Client: What surface does the binder cover on this target, the gammaproteobacterial enzyme 2-amino-4-hydroxy-6-hydroxymethyldihydropteridine pyrophosphokinase?

The target sequence is MSVLSLMRCMNSQNNITLESKDLITVLISLGANLPSRFGTPIQTLSAAITNIANFANGKLLTSSFYQTEAVDCAPETPDFINAVVAVQLPKLITATELLGFLQELEKEFGRANDDAKNSPRKLDLDVLYFGDQLVTSRELEIPHPRAAERRFVIEPLTEIAPNLVLPGQSVSVQALLESLPIYPKVTKLH

The starting binder, a small helical protein, is MKAKLRFIMYYALAAKFFIAYKQDKNGLKGLDEKTLEKLRKLANEIIKAKEKGEDYSKAAEKFIKILRETFKDNKEFQKFLDELEK

In silico complex, binder last:
Amino acid sequence: MSVLSLMRCMNSQNNITLESKDLITVLISLGANLPSRFGTPIQTLSAAITNIANFANGKLLTSSFYQTEAVDCAPETPDFINAVVAVQLPKLITATELLGFLQELEKEFGRANDDAKNSPRKLDLDVLYFGDQLVTSRELEIPHPRAAERRFVIEPLTEIAPNLVLPGQSVSVQALLESLPIYPKVTKLH
Amino acid sequence: MKAKLRFIMYYALAAKFFIAYKQDKNGLKGLDEKTLEKLRKLANEIIKAKEKGEDYSKAAEKFIKILRETFKDNKEFQKFLDELEK
Repeated sequence: MSVLSLMRCMNSQNNITLESKDLITVLISLGANLPSRFGTPIQTLSAAITNIANFANGKLLTSSFYQTEAVDCAPETPDFINAVVAVQLPKLITATELLGFLQELEKEFGRANDDAKNSPRKLDLDVLYFGDQLVTSRELEIPHPRAAERRFVIEPLTEIAPNLVLPGQSVSVQALLESLPIYPKVTKLH
Repeated sequence: MKAKLRFIMYYALAAKFFIAYKQDKNGLKGLDEKTLEKLRKLANEIIKAKEKGEDYSKAAEKFIKILRETFKDNKEFQKFLDELEK
């Protein structure tokens, strides 16, 4: 294997519908609404995406960034920046191992274990899809139980995988998006 | 926790090497055949140990060491490997 071929394999563009028994498709939702040591929320998400790409040994398929109104939060809470990424992982990486990586990443970016619900966060990472598996434990539920009800998840996800049917759903994410309330406002950034 | 995450990333690299090896053996002709066989054997050992829940850390370290030596003059690849060790 030439160096160039090896690097292309590790940094290859992911096909979200790749049919391989050696790889599993994973979808991750990202959110941030506070400045971090990396800068703005957009810069924070960009840094997080780079770390996820390194963990996966490859490029991600990344949605646009979206600005989302803060709901059920303290007054004057900044809007969130949200995105969804898709990545191919070798199949023997477990959901627990992925969760461990994401939790370590959140910790490095400044997540506190005692954060109040819906408080401003430096980085929030959720696993939306781990192949077609349903995962239910005290610490991890995949898909996230309310993901299908959240426009800030479904709209970015529809951008990159419109025909995907999430486990536990009977219709595509495109169809879910069409049925979701237009509020809270979610605005694609360019 | 960081040490465990490092070896998970080493597993991921070895697994992707093995997939590339199976998909495009002709693209691997630029490497010495002895080196390629060493890498393939180690990648297979790592995958099998991971599948069985056995310790693969020694094989993973050897795999990374061979990659570093093989591509020692590739600065971009060395930087990539350095990031995995963080």

Consultant: It covers a largely hydrophobic patch around the target's Phe55, Pro90, Leu92 and Ile93, bordered by Asn57 and acidic Glu97, and reaches the target's N-terminal helix. The binder's first helix supplies most of the contacts. All structures and binding changes here are computed predictions, with no lab measurement behind them.

Client: The first mutant is N74D, in a binder loop. What does it do?

Consultant: Asn74 has no steady contact with the target. The swap is predicted to be helpful, and this becomes the running best. Asp74 hydrogen-bonds to target Ser2 and the Val3 backbone, while binder Glu76 settles against Ser2 and Leu4. A carboxylate probably suits the exposed backbone amides at the start of that target helix.

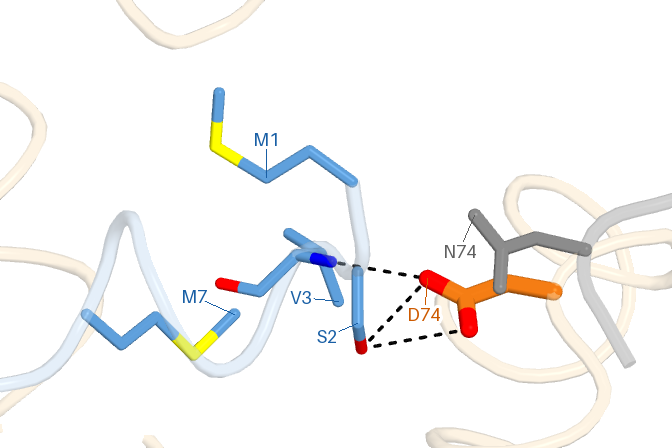
N74D beside target Ser2 and Val3, with the old side chain gray, the new one orange and target residues blue. Throughout, dashed lines are the polar contacts of just the one model drawn; the text follows the consensus of the predictions, so the two can differ.

Client: What about I8L, A15V and G27L together?

Consultant: Ile8 rests on target Phe55, Ile93 and Glu97, Ala15 meets Pro90, and Gly27 grazes Leu6. The modelled interaction gets much weaker. The new residues keep those partners, but binder Tyr11 and Lys16 lose hydrogen bonds to the target backbone, and Ala12 leaves Pro90. Altered packing may displace the first helix, though no single swap can be blamed.

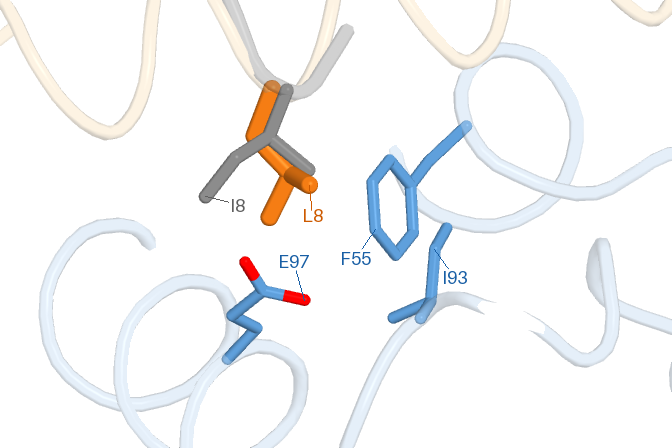
I8L with target Phe55, Ile93 and Glu97.

Client: And F80L, in the binder's last helix?

Consultant: Phe80 lies against target Leu4, Asn54 and Asn57. Leucine is predicted to be very harmful. It makes no lasting contact, the binder shifts, and its Glu76 and Phe77 lose contacts with the target's N-terminus. A flat ring seems to fit here better than a branched chain.

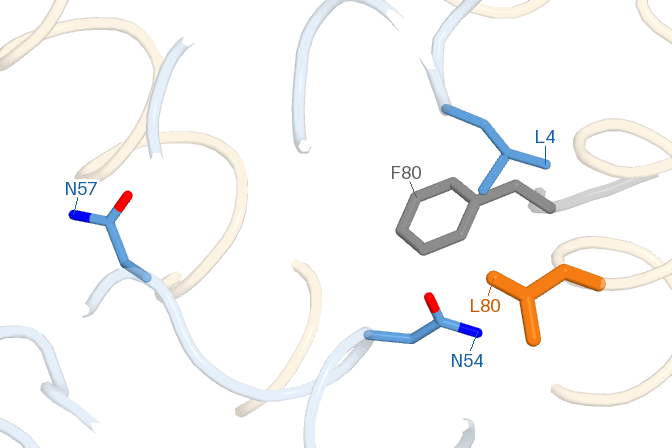
F80L with target Leu4, Asn54 and Asn57.

Client: How does Y11L fare?

Consultant: Tyr11 covers target Pro90, Leu92 and Ile93 and hydrogen-bonds to the Leu92 backbone. The modelled interaction weakens sharply, leaving no reliable binding pose. Leucine probably lacks the reach and breadth to cover that loop.

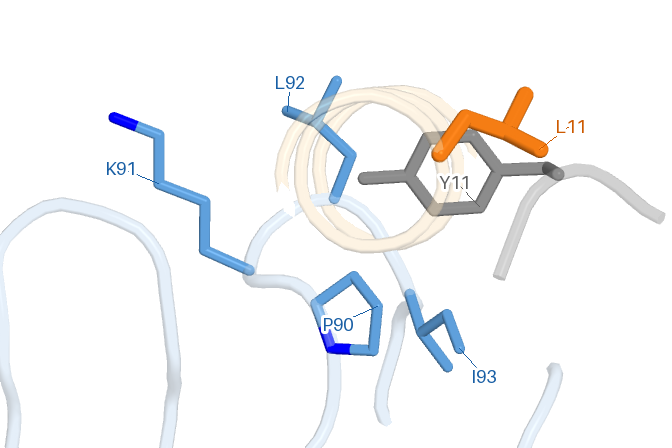
Y11L overlaid on the earlier pose, near target Pro90, Leu92 and Ile93.

Client: What happens with K50M?

Consultant: Lys50 leans on target Leu92, hydrogen-bonds to its backbone and forms a salt bridge with Glu97. The predicted harm is large, and the binder has no dependable placement. Methionine is similarly long but lacks the charged amine, so those polar links likely matter.

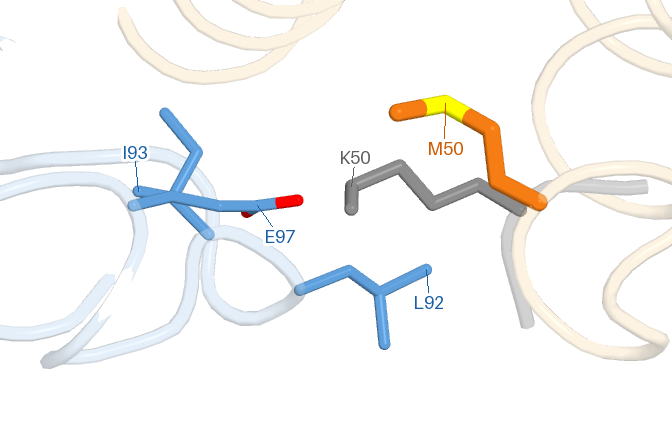
K50M overlaid on the earlier pose, near target Leu92 and Glu97.

Client: Suppose K16R, F17R and K50I come together.

Consultant: Lys16 touches target Leu23 and Pro90 and hydrogen-bonds to the Ala56 and Gln88 backbones. Phe17 meets target Met7, and Lys50 holds Leu92 and Glu97. The modelled interaction gets far weaker, with no trustworthy pose. Losing Lys50 could be enough, so the arginines cannot be judged separately.

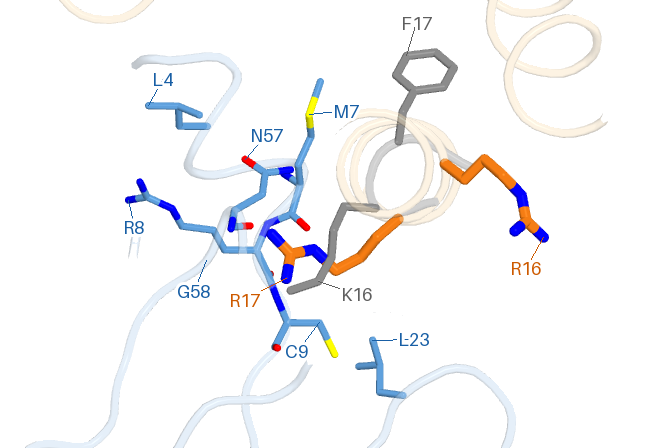
K16R and F17R overlaid on the earlier pose, near target Met7, Leu23 and Asn57.

Client: What does F80H do?

Consultant: It replaces the ring lying on target Leu4, Asn54 and Asn57. This swap is predicted to be helpful and joins N74D in the running best. His80 keeps all three contacts and adds a hydrogen bond to Asn57. Binder Lys2 also pairs with target Glu108, and Phe77 reaches Met7. Histidine probably offers the flat shape leucine lacks, plus polarity suited to asparagine.

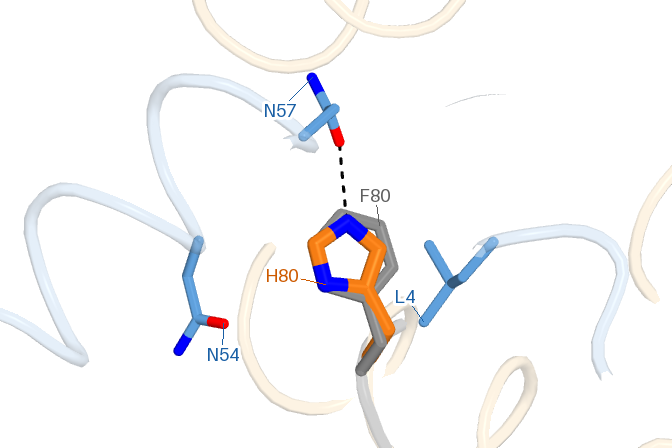
F80H with target Leu4, Asn54 and Asn57.

Client: How about K22I?

Consultant: In the running best, binder Lys22 sits near the like charge of target Lys21. Isoleucine is predicted to be very harmful, and no convincing pose emerges. Removing a repulsion does not explain that. Lys22 pairs with target Asp22 in the starting design, so its charge may still be useful.

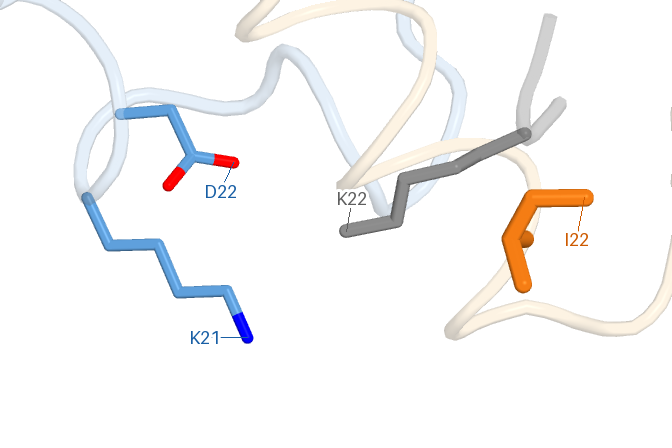
K22I with target Lys21 and Asp22.

Client: What of L28M, K50Q and F71Y in one mutant?

Consultant: Leu28 touches target Leu6, Phe71 touches Val3, and Lys50 links to Leu92 and Glu97. The modelled interaction becomes much weaker and the placement uncertain. Glutamine can hydrogen-bond but cannot form the salt bridge, a plausible cause, although the other swaps may contribute.

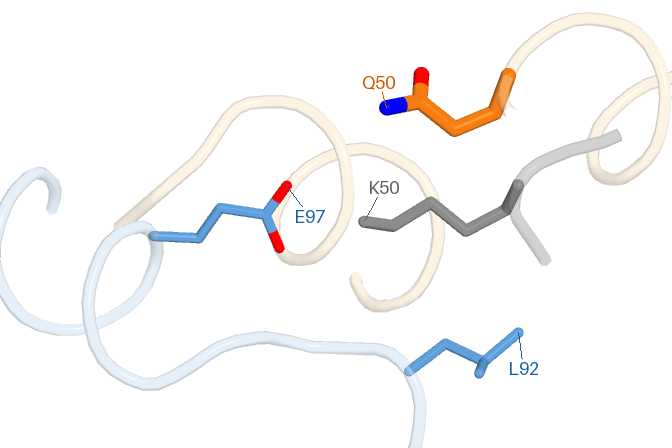
K50Q overlaid on the earlier pose, near target Leu92 and Glu97.

Client: And A15S with I19N and F77M?

Consultant: Ala15 sits on target Pro90, Ile19 on Asp22 and Leu23, and Phe77 on Val3, Leu4 and Met7. Together the swaps are predicted to be severely harmful, with no reliable pose. Two nonpolar contacts turn polar and a ring disappears, and any of these could loosen the packing.

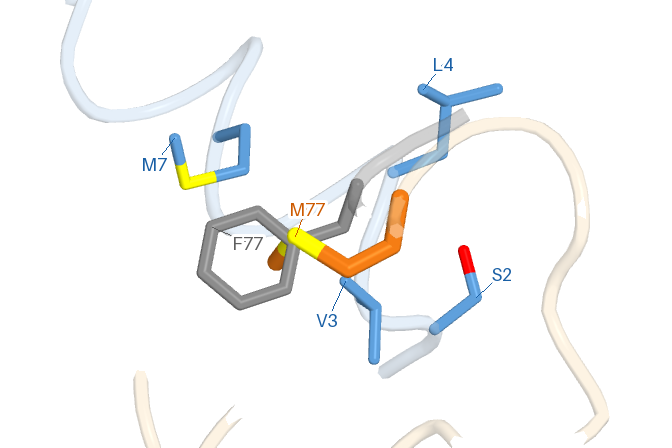
F77M with target Val3, Leu4 and Met7.

Client: Where do A12I, K50A and H80F lead?

Consultant: Ala12 touches target Pro90, Lys50 holds Leu92 and Glu97, and His80 packs by Leu4 and Asn54 while bonding to Asn57. The modelled interaction is far weaker, and the binder finds no credible position. This mutant drops the Lys50 amine and undoes a helpful swap, so it says little about Ile12.

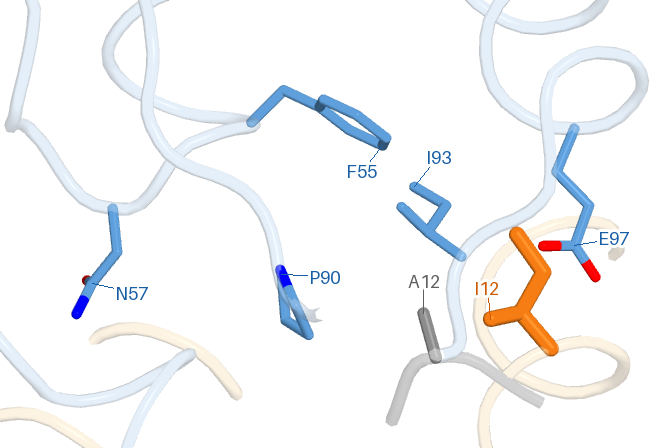
A12I with target Phe55, Pro90 and Ile93.

Client: What about F17V alone?

Consultant: Phe17 only brushes target Met7. Valine is predicted to be very harmful, leaving the pose unresolved. So light a contact does not explain this. The ring may support the binder's own fold.

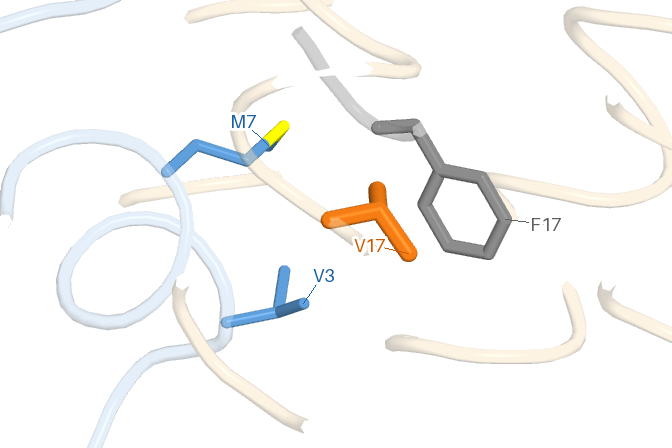
F17V overlaid on the earlier pose, near target Val3 and Met7.

Client: How does I8F turn out?

Consultant: Ile8 now rests on target Phe55 and Glu97. With phenylalanine, the modelled interaction gets much weaker. The ring keeps both partners, and new contacts appear elsewhere, including binder Ile47 on target Leu92. However, binder Tyr11 loses Pro90 and its Leu92 hydrogen bond, and Lys2 loses its salt bridge. The extra bulk may unseat the neighboring tyrosine.

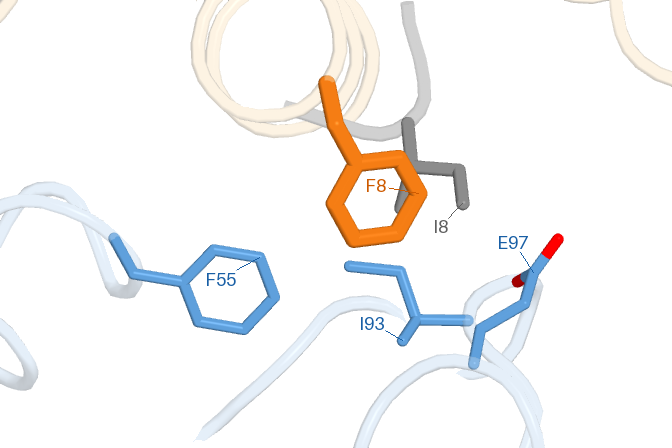
I8F with target Phe55, Ile93 and Glu97.

Client: Consider L13F, E51H and F77Y.

Consultant: Leu13 contacts target Met7 and Asn57, Glu51 contacts Leu92, and Phe77 covers Val3, Leu4 and Met7. The combination is predicted to be strongly harmful. The binder shifts: Phe13 moves to target Asn54, His51 hardly reaches Leu92, and Tyr77 keeps only Leu4. Despite new contacts for binder Met9 and Ala12, Tyr11 loses target Pro90. The larger side chains may fit poorly, but their effects cannot be separated.

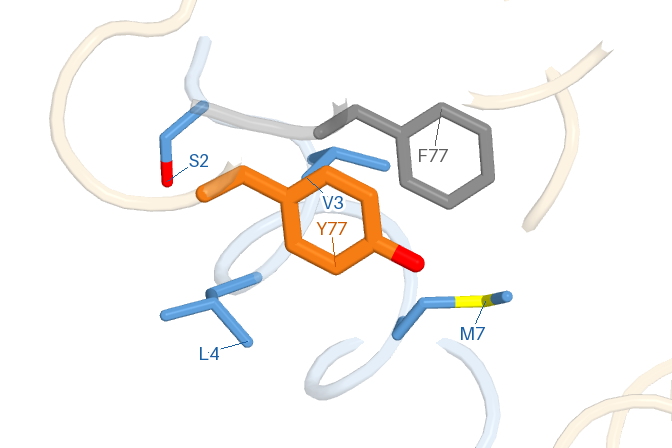
F77Y with target Val3, Leu4 and Met7.

Client: What does F17I give?

Consultant: Again the original ring just grazes target Met7. The modelled interaction weakens greatly, with no dependable pose. The contacts offer little explanation, but isoleucine and valine both branch close to the backbone and may suit this helix position poorly.

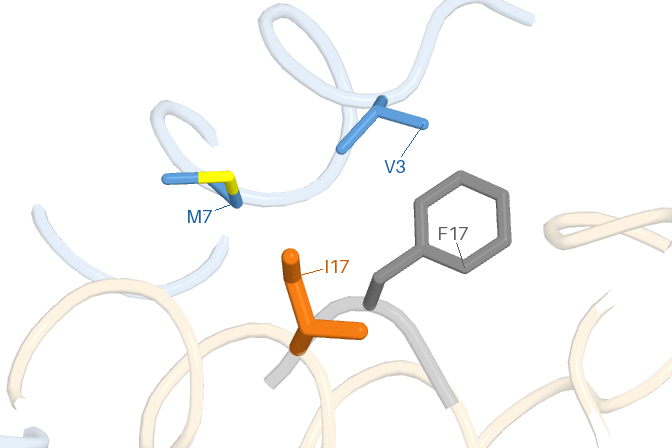
F17I with target Val3 and Met7.

Client: And M9A, A12I and E51K together?

Consultant: Met9 lies on target Phe55, Ala12 on Pro90 and Glu51 on Leu92. The modelled interaction gets stronger, making this the running best. Ile12 spans target Phe55, Ala56, Pro90 and Ile93. Ala9 keeps Phe55 and adds a backbone hydrogen bond to Asn57, and Lys51 stays on Leu92. Binder Tyr11 gives up Leu92, hydrogen bond included, and Lys2 loses Glu108. Ile12 may fill a hydrophobic hollow while Ala9 lets the helix sit closer, but no swap is tested alone.

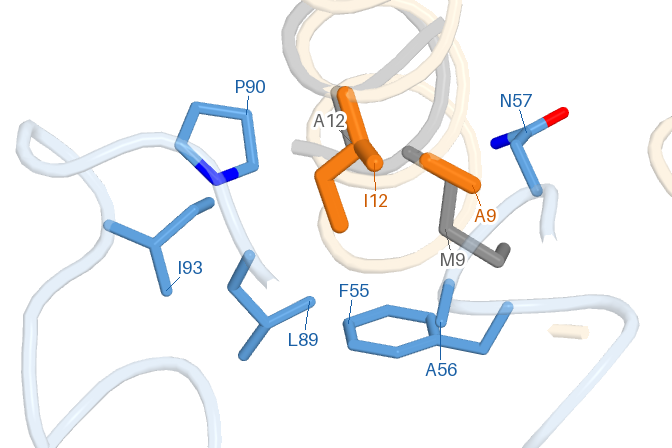
A12I and M9A with target Phe55, Asn57, Pro90 and Ile93.

Client: Which design is best overall?

Consultant: That last one, carrying M9A, A12I, E51K, N74D and F80H. Its modelled interaction is far stronger than the starting design's, and its interface is confidently predicted.

Its sequence is MKAKLRFIAYYILAAKFFIAYKQDKNGLKGLDEKTLEKLRKLANEIIKAKKKGEDYSKAAEKFIKILRETFKDDKEFQKHLDELEK

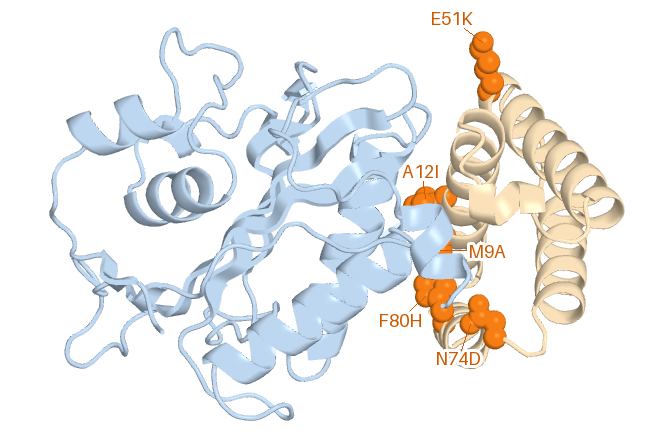
The final complex, with the target pale blue, the binder pale orange and side chains that differ from the start as orange spheres.

Client: So what does this target want from a binder?

Consultant: The predictions favor a closely fitted hydrophobic helix face over target Phe55, Pro90 and Ile93. In the binder, that means Ile8, the Tyr11 ring and Ala15, plus Ala9 and Ile12, which are supported only as a set with Lys51.

Around that core, they favor specific polar partners: Lys50 for target Glu97 and the Leu92 backbone, Asp74 for Ser2 and Val3, and a flat, hydrogen-bonding His80 for Asn57. Binder Lys16 bonding to the target backbone and Phe77 on the N-terminal helix also belong to the interface, though neither is changed alone.

The predictions argue against an uncharged residue at binder position 50, leucine at 11 or 80, and phenylalanine at 8. They also favor keeping Phe17 and Lys22, whose modest contacts understate the predicted cost of replacing them.